# Substitutions in a minibinder against a RelE/ParE family toxin

The target was a RelE/ParE family toxin of a type II toxin-antitoxin system from Candidatus Shapirobacteria. Its site comprised a helical surface of lysines and hydrophobic residues, bordered by strands and loops.

Target sequence: MPKWEVVYFQSARGEKFVKSFIDEQSLKAKGKYVGMIGFLSEYGPFLTERYTKKIRHDLYEIRITGREQLRVPYTVRGNKIILLHAFKKKTQKVPPKEIQVALSRLMTLNAH

Starting minibinder, 93 residues: MSLREELRELAEGMVDVVMSDEADDDDEIKAFFRSKARRLRIFRSNSSPRERVVERIMEELSGFLADDLNATDAQMVDFFMERLVRVYQRYAR

Modelled complex:
Amino acid sequence: MPKWEVVYFQSARGEKFVKSFIDEQSLKAKGKYVGMIGFLSEYGPFLTERYTKKIRHDLYEIRITGREQLRVPYTVRGNKIILLHAFKKKTQKVPPKEIQVALSRLMTLNAH
Amino acid sequence: MSLREELRELAEGMVDVVMSDEADDDDEIKAFFRSKARRLRIFRSNSSPRERVVERIMEELSGFLADDLNATDAQMVDFFMERLVRVYQRYAR
Repeated sequence: MPKWEVVYFQSARGEKFVKSFIDEQSLKAKGKYVGMIGFLSEYGPFLTERYTKKIRHDLYEIRITGREQLRVPYTVRGNKIILLHAFKKKTQKVPPKEIQVALSRLMTLNAH
Repeated sequence: MSLREELRELAEGMVDVVMSDEADDDDEIKAFFRSKARRLRIFRSNSSPRERVVERIMEELSGFLADDLNATDAQMVDFFMERLVRVYQRYAR
């Protein structure tokens, strides 16, 4: 049984945006994602900068490298790692719009 | 080495290449599978891997992962084993 539970953020309508985004990616991108989720489930959400990065208070991101550079912002609640957003990184800078989406979803969780 | 052990080694190698940083894209995964299959008797037809088998398994894996993005290494090995055994039963003579 994993020590950490990885879950998707769901909209009020039950939409799992991260899952929908990853489902559209190549087989290799899906494989790297599945491998990283397994790693996070076993070792936890506060890994070295190779795998994760703290963006700001309560907001972190998973780094998936390779031909496709994916980022998956998340937050931690108890033993749960809640995936908030997913996007392709096309430049060396993460677009502020992507961080704003993650922050908006984080604020939804914090509202209660 | 028994047939089942050979198939499991291939399945484990495929899981590694799918989930690790060793391959950059789908074409490299296919190339790995093709190369490994060339060394296994059950996948050769006149010394060449059965190309249709490679493509079909890769398509089924993509669907499997889309259905379960929380799949474990063990589940992926089982996925490959089921399909590899099926291929053996169809083409081994």

All structures were predicted, and every binding outcome was inferred from them without measurement. Each mutant was made from the best design so far and compared with it. Residues belong to the binder unless assigned to the target.

## 1. V17A, L61F and A66D

The backbones of Val17 and Ala66 hydrogen-bonded to target Lys28 and Lys19, respectively, and Leu61 rested against target Leu27. The mutant was strongly disfavored by the calculation. No reliable pose emerged, and the three effects could not be separated.

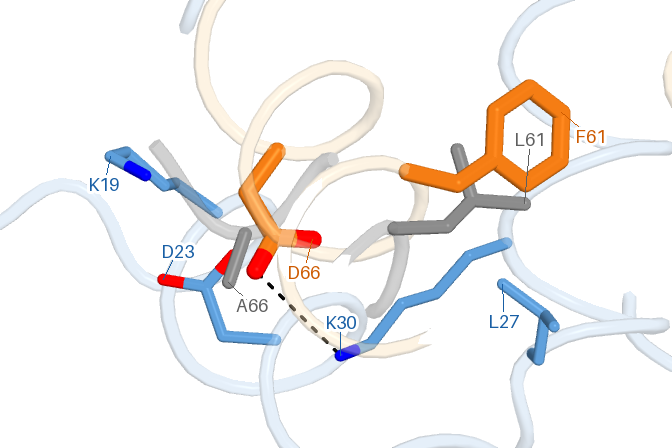
A66D and L61F (old side chains gray, new ones orange) with target Lys19, Asp23, Leu27 and Lys30 (blue). Dashes in these pictures mark polar contacts in a single prediction; the text goes by what most predictions agree on, which may be fewer bonds.

## 2. I29D

Ile29, in helix 2, lay against target Leu27 and Lys28. With aspartate there, the design was far less likely to bind, by the model, and its placement was uncertain. A short, charged side chain probably suited this nonpolar contact poorly.

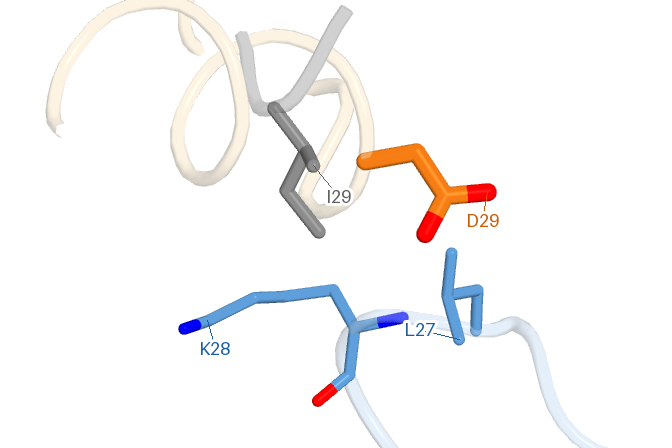
I29D beside target Leu27 and Lys28.

## 3. L3R, I29V and D68A

Leu3 and Asp68 had no consistent partners on the target, whereas Ile29 touched its Leu27 and Lys28. This mutant greatly underperformed in silico and gave no dependable pose. Valine may have been too small to preserve the packing, although its effect was not isolated.

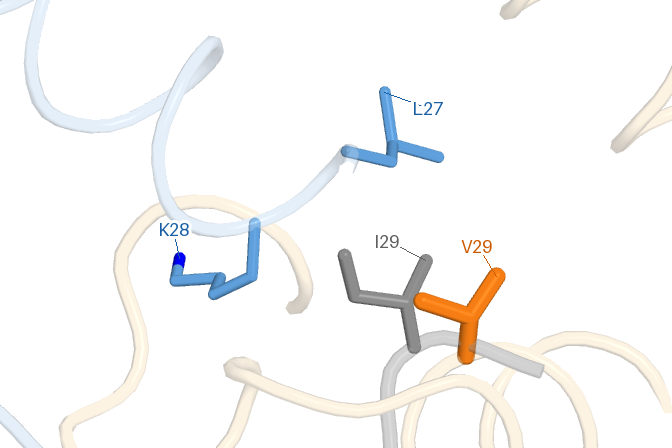
I29V beside target Leu27 and Lys28.

## 4. V17N

Val17, in helix 1, hydrogen-bonded to target Lys28 through its backbone. The predicted effect of asparagine was strongly negative, and the complex could not be modelled reliably. Since asparagine retains the same backbone groups, the hydrophobic valine side chain may have helped hold them in position.

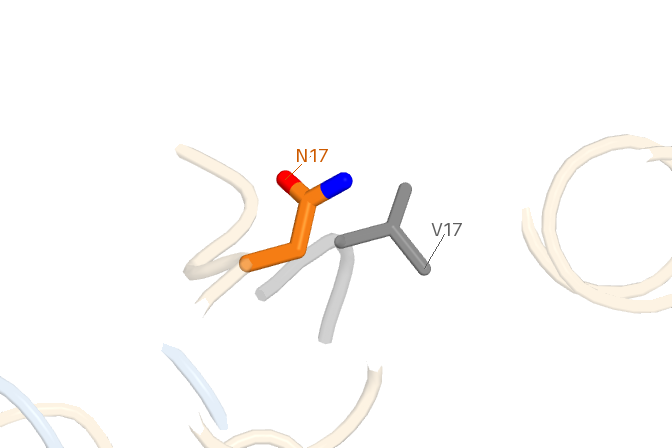
V17N, with no target residue near enough to show.

## 5. L65T and A71P

In the loop after helix 3, Leu65 leaned on target Lys30 and Ala71 grazed target Val34. The predicted effect was roughly neutral, and neither substitution was kept. Thr65 met target Asp23, and Pro71 still grazed target Val34. Phe64 gained contact with target Leu27 and a backbone hydrogen bond to target Lys30, while the Ala23 backbone bonded to target Lys32. These gains may have offset a lost hydrogen bond between Ser62 and target Lys30.

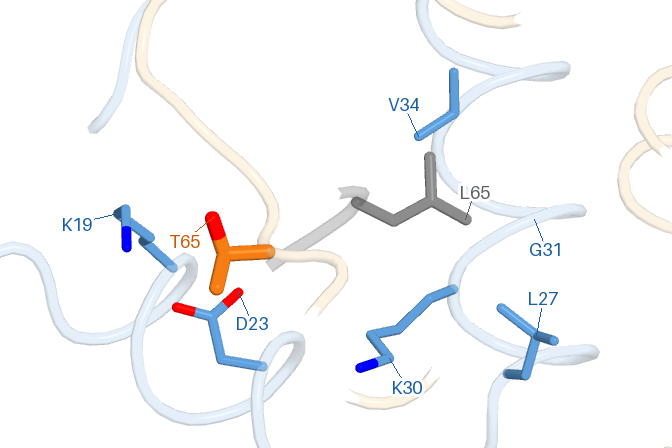
L65T with target Asp23, Leu27, Lys30 and Val34.

## 6. L61I and A66R

Leu61, in helix 3, contacted target Leu27, and the Ala66 backbone bonded to target Lys19. The calculation strongly disfavored the pair and yielded no trustworthy pose. Branching close to the helix backbone or a bulky positive residue near target lysines could have been responsible.

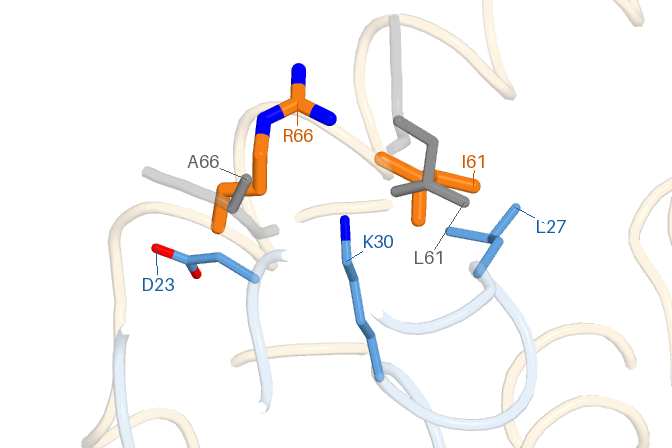
A66R and L61I with target Asp23, Leu27 and Lys30.

## 7. A23Q, S62G and A66G

Ala23 touched target Lys28, Ser62 touched target Leu27 and hydrogen-bonded to target Lys30, and Ala66 bonded to target Lys19. By the model, the mutant was much less likely to bind. Its interface was unresolved; the glycines may have loosened helix 3 and the following loop.

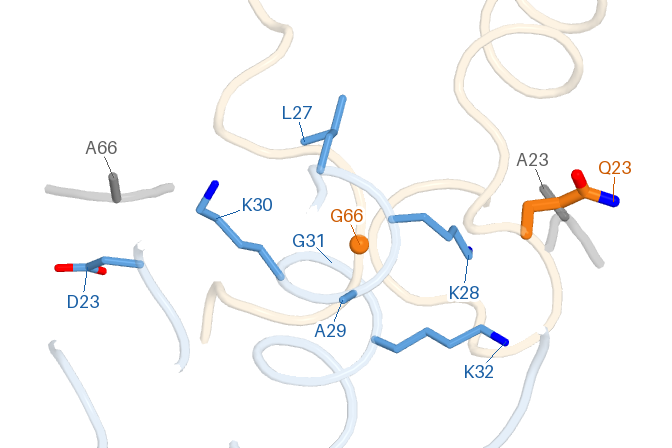
A66G and A23Q with target Asp23, Lys28, Lys30 and Lys32.

## 8. V17Q, L65F and L69K

Val17 bonded to target Lys28, while Leu65 and Leu69 packed against target Lys30 and Tyr33, respectively. The predicted effect was large and negative, leaving no reliable pose. A polar residue at position 17, as in mutant 4, and a charge replacing Leu69 were both plausible causes.

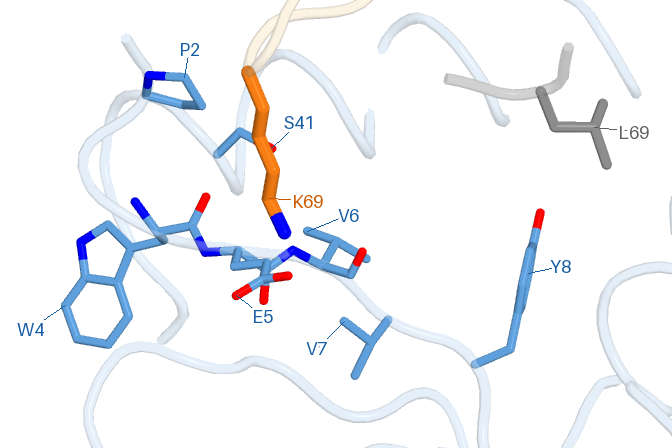
L69K with target Glu5, Val6, Val7 and Tyr8.

## 9. E6R

Glu6, in helix 1, made no lasting contact with the target. The charge reversal was favored by the calculation and was carried forward. Arg6 also lacked a consistent target partner, so direct contacts did not explain the gain.

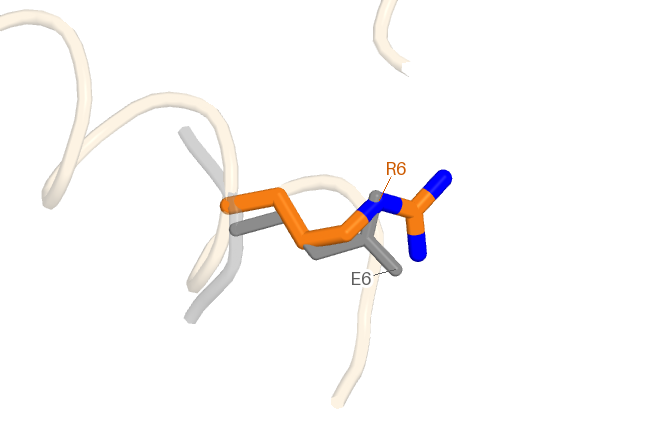
E6R, with no target residue near enough to show.

## 10. M58S, L69A and N70K

In the best design so far, Met58 touched target Leu27, and Leu69 nestled among target Val6, Val7, Tyr8, Tyr33 and Ile37. Asn70 hydrogen-bonded to the backbone of target Val6. The mutant underperformed severely in silico and could not be placed with confidence. Shortening two hydrophobic side chains probably sacrificed packing, and N70K may have added to the loss.

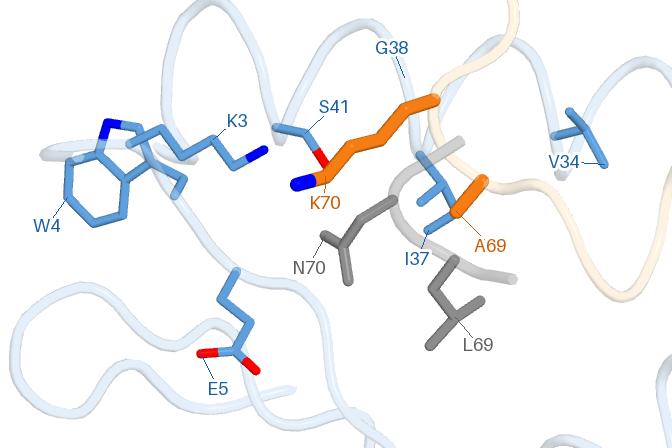
L69A and N70K with target Trp4, Glu5, Val34 and Ile37.

## 11. L61W, S62E and M76Y

Leu61 contacted target Leu27, Ser62 hydrogen-bonded to target Lys30, and Met76, in helix 4, met target Val34. The predicted effect was negative. Both aromatic residues kept the earlier partners, but Glu62 only brushed target Leu27 and Lys30, and Ala66 lost its backbone bond to target Tyr8. The missing hydrogen bonds, with no salt bridge in exchange, may explain the decline.

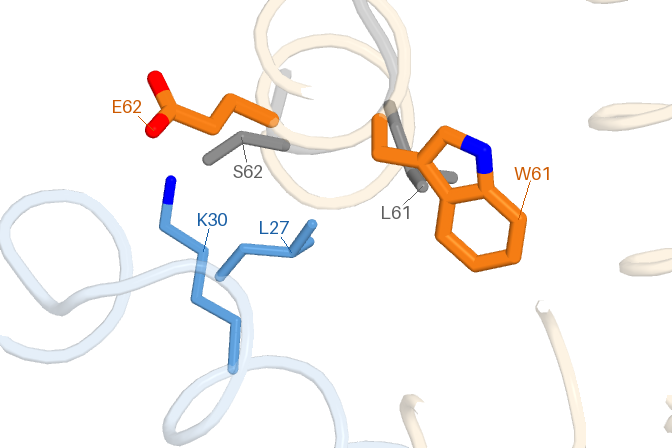
S62E and L61W with target Leu27 and Lys30.

## 12. D21W, D25E and L61W

Loop residues Asp21 and Asp25 formed salt bridges with target Lys32 and Arg67, respectively, and Leu61 touched target Leu27. This combination was heavily disfavored by the calculation, with no clear pose. Because mutant 11 retained a pose with Trp61, disturbance of the acidic loop seemed the likelier cause.

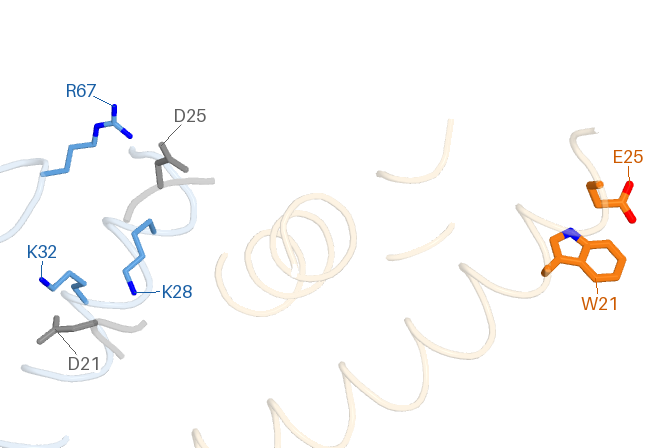
D21W and D25E with target Lys28, Lys32 and Arg67.

## 13. A23S, I29L and L65F

The Ala23 backbone bonded to target Lys28, Ile29 contacted target Leu27 and Lys28, and Leu65 lay across target Lys30 and Val34. The mutant was far less likely to bind, by the model, and lacked a dependable pose. Positions 29 and 65 remained hydrophobic, suggesting that shape also mattered, although A23S could have contributed.

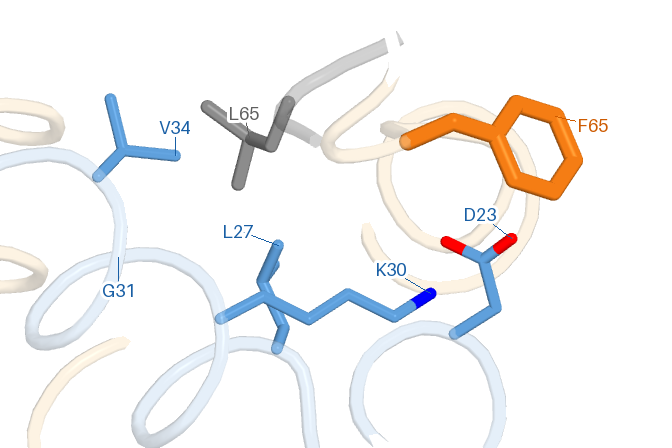
L65F with target Leu27, Lys30, Gly31 and Val34.

## 14. V17A, D26F and L69H

Val17 bonded to target Lys28, and Leu69 occupied the patch around target Tyr33. Asp26, in helix 2, hydrogen-bonded to the backbone of target Leu27 and Lys28. In silico, the mutant underperformed by a wide margin. No reliable interface remained, possibly because phenylalanine cannot make those hydrogen bonds and histidine is more polar than leucine.

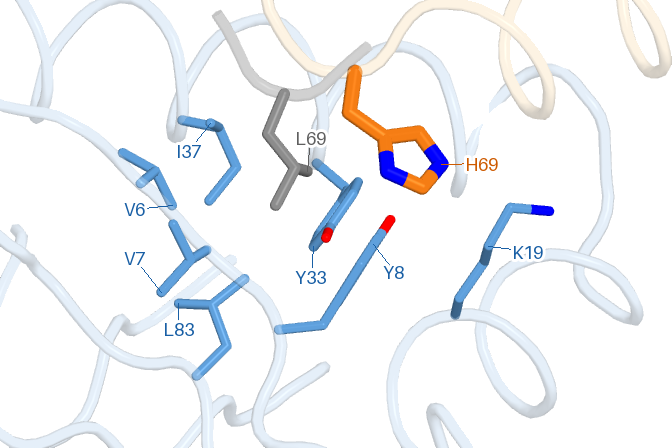
L69H with target Val6, Val7, Tyr8, Tyr33 and Ile37.

## 15. M19Y and D26Q

Met19, in helix 1, covered target Gly31, Val34 and Gly35, while Asp26 engaged the backbone of target Leu27 and Lys28. The predicted effect was sharply negative and the pose uncertain. Tyrosine may have crowded the target helix, or the longer, neutral glutamine may have matched the backbone poorly.

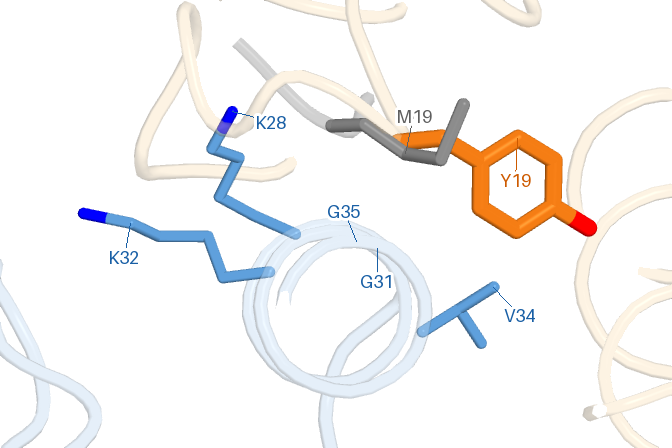
M19Y with target Gly31, Lys32, Val34 and Gly35.

## 16. M19S, A66S and M76L

Met19 and Met76 both touched target Val34, and the Ala66 backbone bonded to target Tyr8. The mutant was disfavored by the calculation. It adopted a different pose, in which none of the new residues consistently contacted the target. Serine at position 19 may have been too short to reach the target helix.

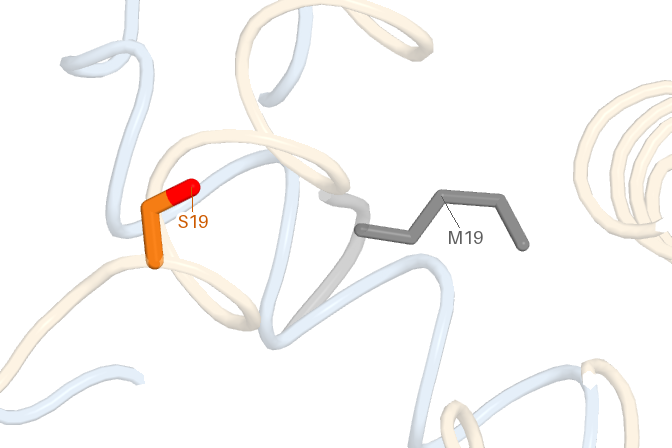
M19S, with no target residue near enough to show.

## 17. N46D and A92G

Loop residues Asn46 and Ala92 had no persistent target contacts. The mutant outperformed the best design so far in silico, and both substitutions were retained. Neither new residue engaged the target consistently, leaving the improvement unexplained.

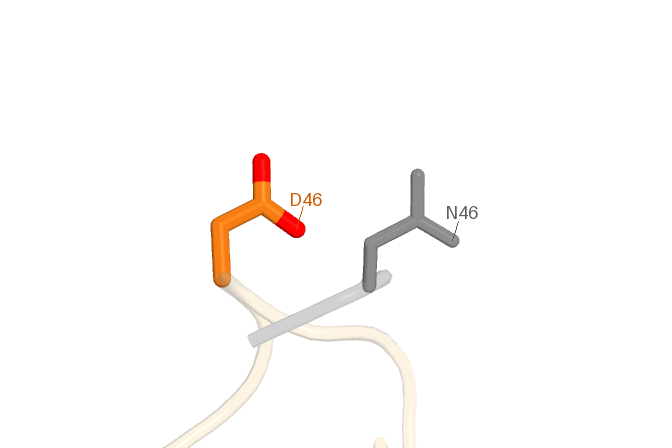
N46D, with no target residue near enough to show.

## 18. M19Q, A66S and M76L

Met19 rested on target Val34 and Gly35, Ala66 bonded to target Tyr8, and Met76 now only skimmed target Val34. The predicted effect was positive, and all three substitutions were kept.

Gln19 contacted target Gly35, and Leu76 remained marginal. Ser66 preserved the backbone bond and added a hydrogen bond to target Asp23 and packing against target Tyr33. Leu69 reached target Leu83, although Asp67 approached the like-charged target Asp23 and Asp26 lost contact with target Ser26. The Ser66 hydroxyl plausibly helped, but mutant 16 also carried A66S and M76L, so any benefit apparently depended on residue 19 or the intervening substitutions.

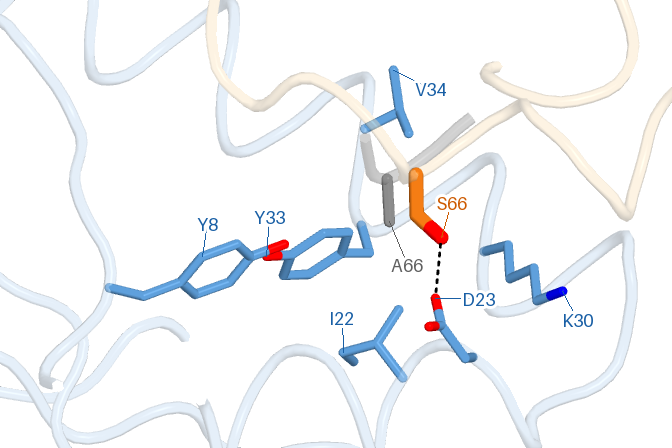
A66S with target Tyr8, Asp23, Lys30 and Tyr33.

## Final design and preferences of the target

Mutant 18 was the best design overall, carrying E6R, M19Q, N46D, A66S, M76L and A92G. By the model, it was far more likely to bind than the starting design, and its interface was predicted with confidence.

Final sequence: MSLRERLRELAEGMVDVVQSDEADDDDEIKAFFRSKARRLRIFRSDSSPRERVVERIMEELSGFLSDDLNATDAQLVDFFMERLVRVYQRYGR

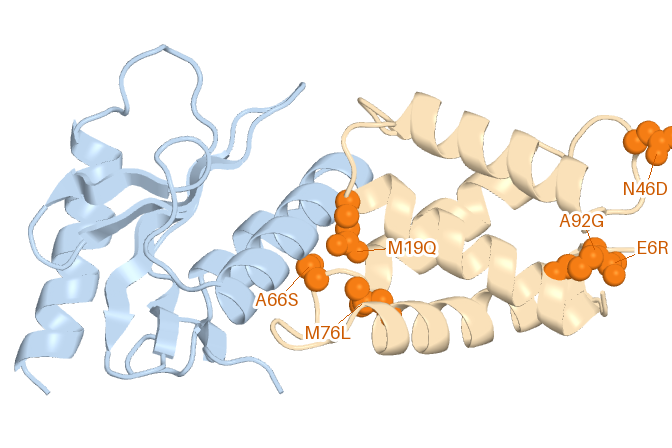
The final complex, with the target pale blue, the binder pale orange and side chains differing from the start as orange spheres.

The predictions favored hydrophobic packing in two regions. Val18, Ile29, Met58 and Leu61 surrounded target Leu27, while Leu69 sat between the target's strand residues and its Tyr33 and Ile37. Leu65 added nearby packing against target Lys30 and Val34.

Around these regions, the favored design used short polar side chains: Asp21 and Asp25 for target Lys32 and Arg67, Asp26 for the target backbone, Ser62 for target Lys30, Ser66 for target Asp23 and Asn70 for the backbone of target Val6. Binder backbone groups at positions 17, 18, 20 and 23 held target Lys28, and position 19 accommodated a long, flexible methionine or glutamine.

The clearest changes to avoid were asparagine at position 17 and aspartate at position 29, each strongly disfavored alone. Combinations that replaced Asp26, Leu61, Ser62 or Leu69, or introduced aromatic residues at the interface, were also disfavored, although individual effects were not isolated. Some predicted gains came from residues without consistent target contacts, so such positions also merit exploration.